Reshaping a nanobody against a thioredoxin family protein

The target, a thioredoxin family protein from Thermoproteota, or possibly one domain of it: MARAIKLVLVTAKHLPQHRYFEKLAKELSSKLGVDLEIREEDYEFLSNYGQKDEFGMAWAPQLFVVLEDGSVKIVLSQLPIDATTLKIDLEKAKAEALENLKKLGVSIAE

The starting binder, a nanobody of 114 residues: QVQLVETGGGLVQPGGSLRLSCTASGFTFSLFRMTWYRQAPGKQRELVAVIDTVGDRTNYTDSVRGRFTISRDNTKNMVYLQMNSLKPEDTAVYYCNVPNYTSWGQGTQVTVSS

Numbering runs sequentially along each chain, not by an antibody scheme. All structures and changes in binding here are predictions, and none has been measured.

The site lies mostly on target loops. The binder's CDR1 and CDR2 meet the stretch from His14 to Gln17. CDR2 also reaches the target's Tyr43 and, with the framework, its Phe55 and Met57, while CDR1 touches its Trp59. CDR1, CDR3 and framework Val2 gather around the target's Leu86. Each round is compared with the reference, the best design so far.

Round 1. What does F32M/N59D/Y101W, with one mutation in each CDR, do to the starting design?

Result: By the model, it is far less likely to bind. Originally the binder's Phe32 and Tyr101 both rest on target Leu86, and its Asn59 lies against target Phe55 and Met57. The variant cannot be placed with confidence, so contacts cannot tell us which mutation matters.

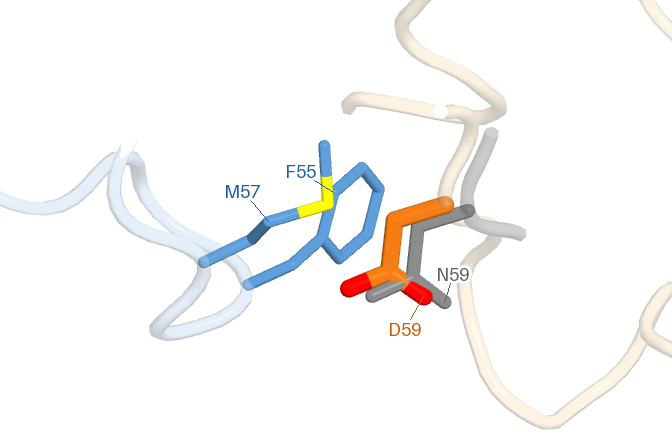
N59D beside target Phe55 and Met57, with the old side chain gray, the new one orange and target residues blue. Dashes in these pictures mark polar contacts in a single prediction; the text goes by what most predictions agree on, which may be fewer bonds.

Round 2. How does V98F, which brings an aromatic ring into CDR3, fare?

Result: Binding becomes less likely in the model. The binder's Val98 sits against target Leu86, and with phenylalanine no reliable pose emerges. The ring may be too bulky for a spot that several side chains share.

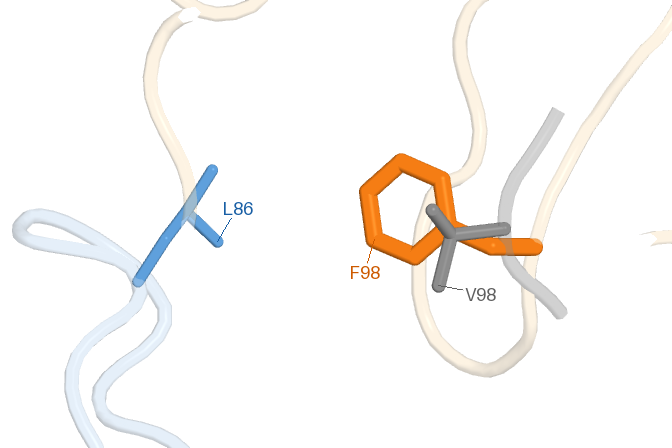
V98F with target Leu86.

Round 3. What follows from V54E/D56Q/Y101I?

Result: The modelled chance of binding falls sharply. In the reference, binder Val54 covers target His14, Leu15 and Pro16, and binder Asp56 hydrogen-bonds to that histidine. A charge in place of valine could suit this patch poorly, but the pose is uncertain and Tyr101 changes too.

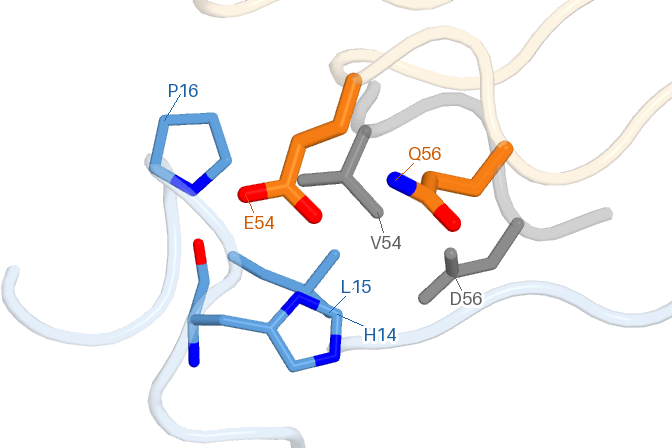
V54E and D56Q with target His14, Leu15 and Pro16.

Round 4. What happens when D56E lengthens an acidic CDR2 side chain by one carbon?

Result: The design is more likely to bind, by the model, and becomes the reference. The binder's Glu56 keeps the hydrogen bond to target His14 and now also lies against that residue. The added contact seems to outweigh its closeness to the like charge of target Glu41.

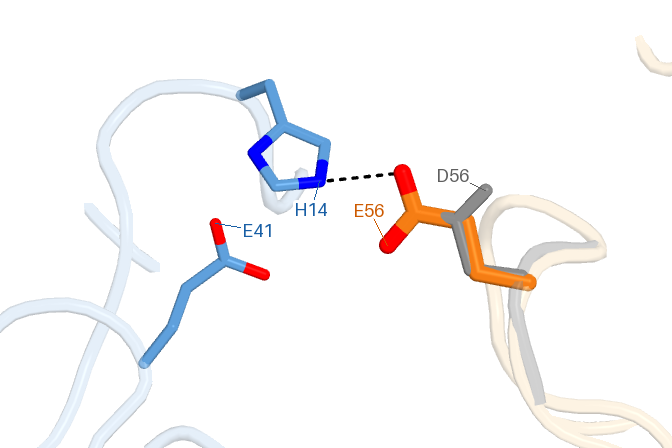
D56E with target His14 and Glu41.

Round 5. What about F32V/N59W, which shrinks one side chain and enlarges another?

Result: The model finds this pair less likely to bind. Binder Val32 still reaches target Ile81 but loses Leu86. The new tryptophan keeps target Phe55 and trades Met57 for Glu54, while framework Leu47 loses both Glu54 and Phe55, perhaps crowded out. Binder Leu31 gains target Tyr20 but gives up its backbone hydrogen bond to Gln17.

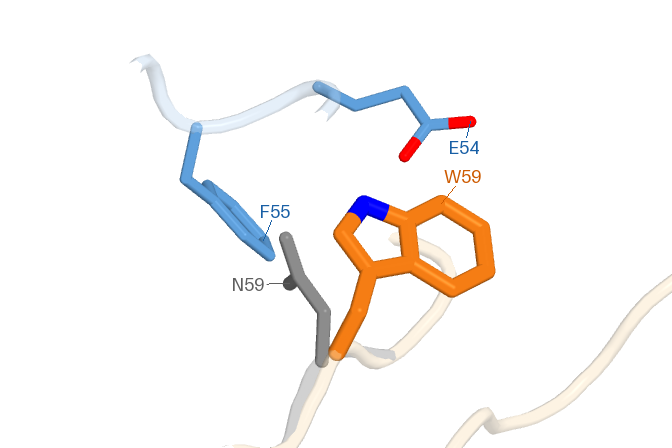
N59W with target Glu54 and Phe55, the old binder laid onto the new pose.

Round 6. Where does R33Q/V98I/P99D leave the design?

Result: It is less likely to bind, by the model. The binder's Arg33 lies against target Trp59, whereas glutamine finds no lasting partner. Binder Ile98 only grazes target Leu86, and Asp99 is as marginal at target Ile81 as proline is. Framework Thr61 also leaves target Phe55. Thinner packing may explain the loss, though no single mutation can be blamed.

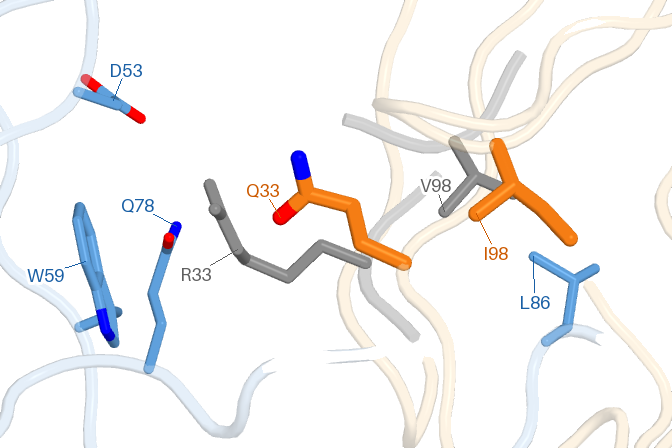
R33Q and V98I with target Asp53, Trp59, Gln78 and Leu86.

Round 7. What does L31I, a swap between isomers in CDR1, change?

Result: The predicted likelihood of binding is about the same, and leucine stays. Isoleucine preserves the contact with target Pro16 and the backbone hydrogen bond to Gln17. It adds target Ile88, while binder Val54 slips off Pro16, plausibly an even trade.

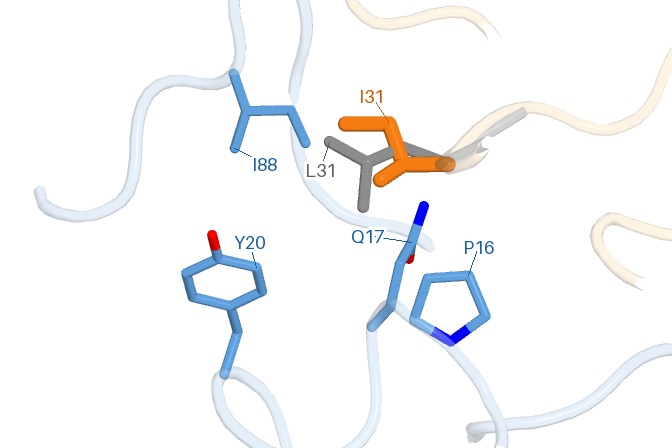
L31I with target Pro16, Gln17, Tyr20 and Ile88.

Round 8. How does CDR2 respond to T53F/V54T/R57K?

Result: The variant is much less likely to bind, by the model. Binder Thr53 and Val54 normally share target Pro16, and binder Arg57 leans on target Tyr43. The mutations add bulk, introduce a hydroxyl and shorten a basic side chain, but without a dependable pose their effects cannot be separated.

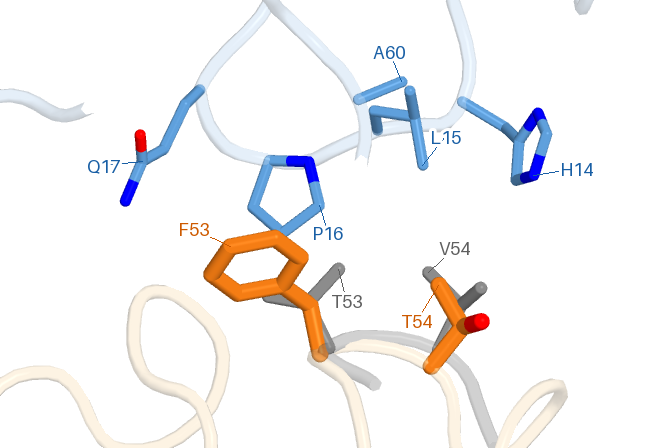
T53F and V54T with target His14, Leu15, Pro16 and Gln17.

Round 9. What is the effect of R57S alone?

Result: The model makes binding far less likely. Serine loses the binder arginine's contact with target Tyr43 and makes no steady replacement. Further off, binder Thr61 leaves target Phe55, and binder Thr102 loses its backbone-to-backbone hydrogen bond with target Ala83. The long arginine appears to help seat the whole nanobody.

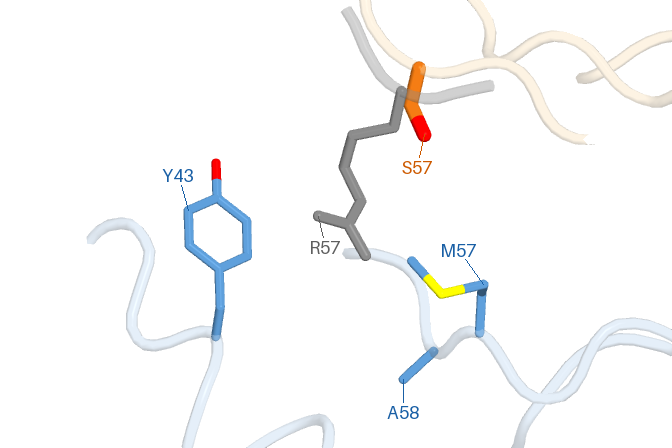
R57S with target Tyr43, Met57 and Ala58.

Round 10. What comes of Y101S/T102N in CDR3?

Result: This pair is more likely to bind, by the model, and both mutations enter the reference. Binder Tyr101 rests on target Thr84 and Leu86, while serine merely brushes Ala83 and Leu86. Binder Asn102 retains the packing and backbone-to-backbone bond with target Ala83, and exchanges threonine's other hydrogen bond there for one to Thr84. That new bond may help, but the mutations arrive together.

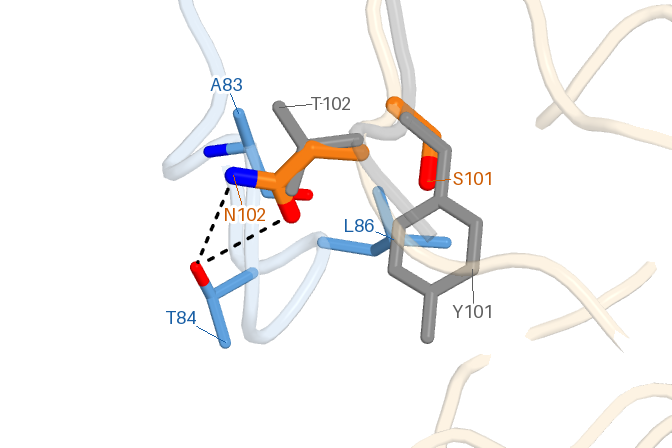
Y101S and T102N with target Ala83, Thr84 and Leu86.

Round 11. What if N100L replaces an amide in CDR3 with a hydrocarbon?

Result: The design is about as likely to bind as before in the model, so asparagine remains. Binder Asn100 hydrogen-bonds to target Gln78, whereas leucine only skims Gln78, Ile81 and Ala83. That bond appears dispensable.

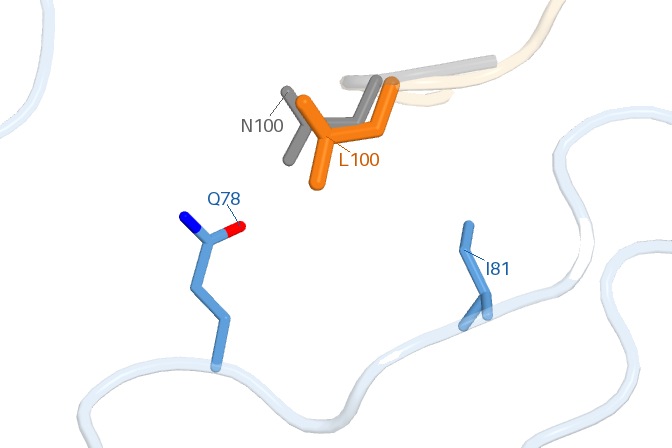
N100L with target Gln78 and Ile81.

Round 12. How does the reference take F27G/E56D?

Result: Its computed chance of binding drops steeply. Glycine removes the binder's Phe27 ring from target Leu86, and binder Asp56 scarcely reaches target His14. Binder Val98 also loses Leu86, and Asn102 lets go of target Ala83. New contacts from binder Val2 to target Thr84 and Phe32 to Ile88 apparently cannot compensate. Round 4 suggests that the aspartate bears some of the cost.

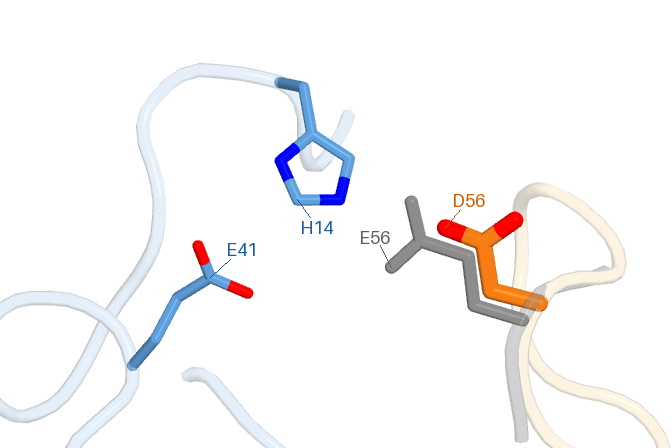
E56D with target His14 and Glu41.

Round 13. And how does F27I/E56N/R57I compare?

Result: By the model, binding is much less likely. The mutations alter the binder's contacts with target Leu86, His14, and Tyr43 and Met57, respectively. No trustworthy pose results. Losing the arginine could be enough, given round 9, but it is not isolated here.

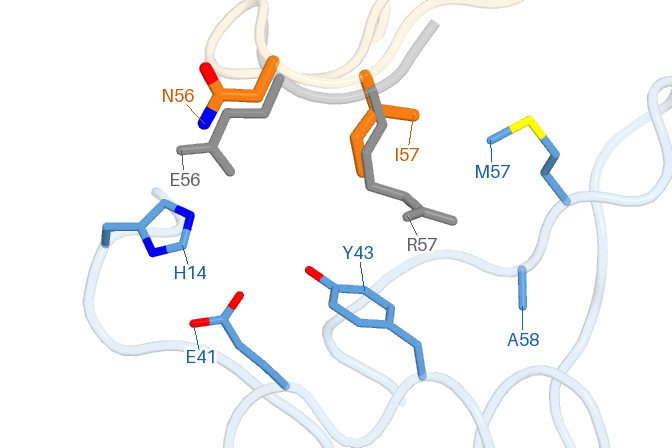
E56N and R57I with target His14, Glu41, Tyr43 and Met57.

Round 14. What does E56S/N102T do across CDR2 and CDR3?

Result: It leaves the design less likely to bind, by the model. Binder Ser56 has no lasting hold on target His14, and Val54 loses target Pro16. Binder Thr102 hydrogen-bonds to the backbone of target Ala83 but lacks asparagine's bond to Thr84. Gains from binder Arg57 to target Ala58 and Ser101 to Leu86 seem insufficient to cover these losses.

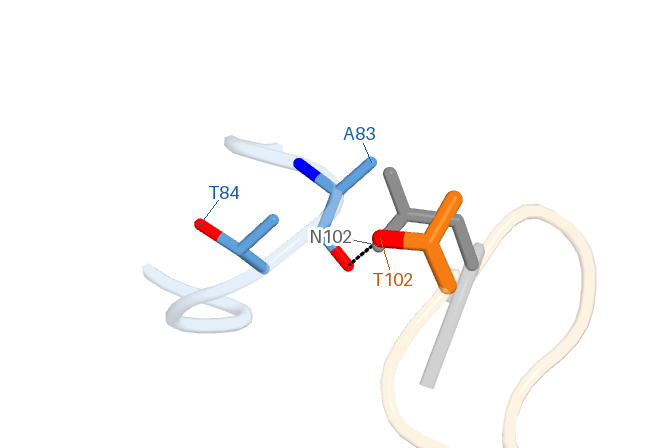
N102T with target Ala83 and Thr84.

Round 15. What should we expect of F27Y/V54K/R57L?

Result: The model rates it far less likely to bind. Binder Tyr27 still lies on target Leu86. Binder Lys54 keeps target His14 and Pro16 but loses Leu15, and binder Leu57 keeps target Met57 but loses Tyr43. The lost contacts point toward CDR2, though they do not clear the tyrosine.

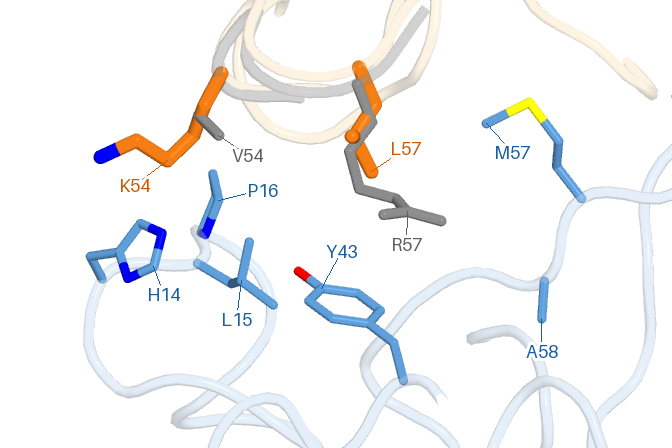
V54K and R57L with target His14, Leu15, Pro16, Tyr43 and Met57.

Round 16. What happens when T28D/R33N/D52N rearranges the binder's charges?

Result: Binding is more likely, by the model, and all three mutations join the reference. Binder residue 28 has no steady target contact either way. Replacing binder Arg33 gives up a salt bridge to target Asp53 and most of its contact with target Trp59. Yet binder Asn52, unlike the aspartate before it, settles against Trp59, as do binder Val50 and Arg57. This shared packing may be the benefit, especially since the R33Q variant in round 6 loses the Trp59 contact without such a gain.

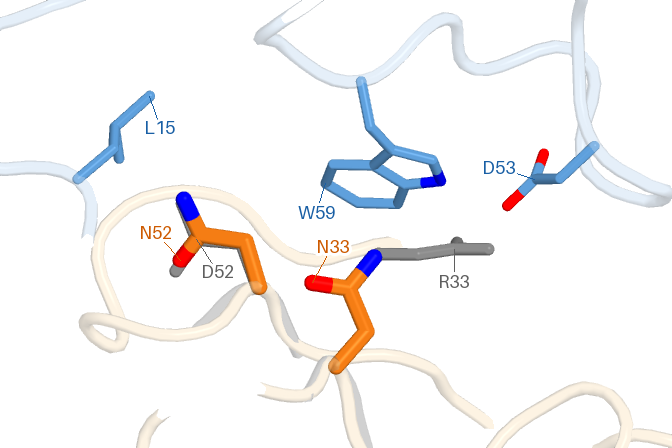
R33N and D52N with target Leu15, Asp53 and Trp59.

Round 17. How does F32Y/N52I/S101D fare?

Result: The predicted likelihood of binding is far lower. A hydroxyl is added where binder Phe32 meets target Ile81 and Leu86, isoleucine replaces the amide on target Trp59, and a charge appears near Leu86. Each could be awkward, but the pose is too uncertain to say.

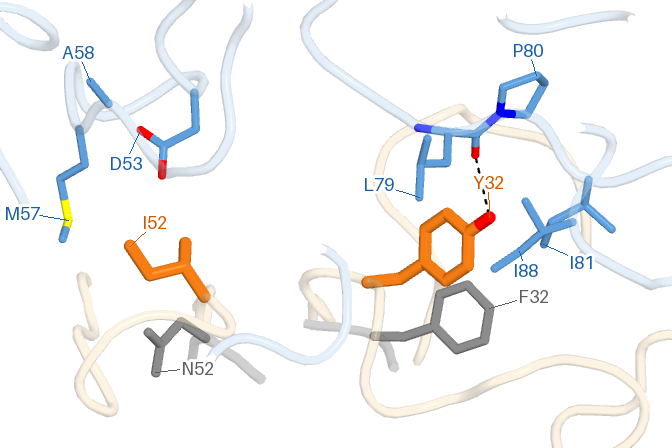
F32Y and N52I with target Asp53, Met57, Ile81 and Ile88.

Round 18. What follows from N52W/N59P in CDR2?

Result: This design is much less likely to bind, by the model. Binder Trp52 touches target Met57 and Trp59, while binder Pro59 retains only target Phe55. Binder Val50 loses Phe55 and Trp59, and Leu47 loses target Glu54, although Leu31 gains target Gln17 and Tyr20. The large ring or the rigid proline may unsettle its neighbors.

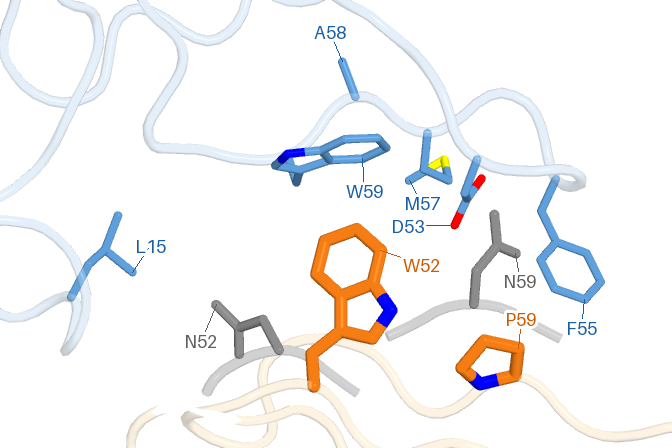
N52W and N59P with target Phe55, Met57 and Trp59.

The best design overall comes from round 16 and carries T28D/R33N/D52N/D56E/Y101S/T102N. By the model it is far more likely to bind than the start, and its interface is predicted with confidence.

Its sequence: QVQLVETGGGLVQPGGSLRLSCTASGFDFSLFNMTWYRQAPGKQRELVAVINTVGERTNYTDSVRGRFTISRDNTKNMVYLQMNSLKPEDTAVYYCNVPNSNSWGQGTQVTVSS

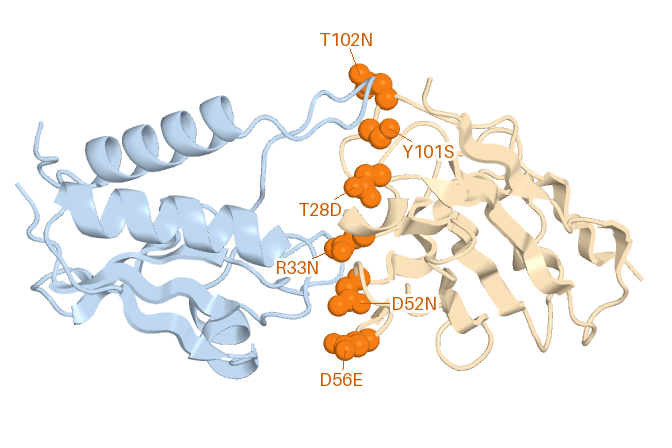
The whole final complex, with the target pale blue, the binder pale orange and side chains that differ from the start as orange spheres.

So what does this target want? The firmest predictions, from single mutations, favor three binder residues: Glu56, long enough both to hydrogen-bond to and lie against target His14; Arg57, reaching target Tyr43; and a compact Val98 on target Leu86. Binder position 31 accepts leucine or isoleucine, and position 100 asparagine or leucine.

Combined mutations give less certain guidance. The predictions favor binder Phe27 and Phe32 around target Leu86, and the small Thr53 and Val54 on target Pro16. They favor the binder's neutral Asn33 and Asn52 near target Trp59, with its Leu47, Val50 and Asn59 covering target Phe55. In CDR3, they favor a small Ser101 paired with Asn102, which hydrogen-bonds to target Ala83 and Thr84.

They weigh against shortening binder residues 56 or 57 and against a ring at 98. More tentatively, they disfavor a charge at binder position 54 and large rings at 52, 53 or 59.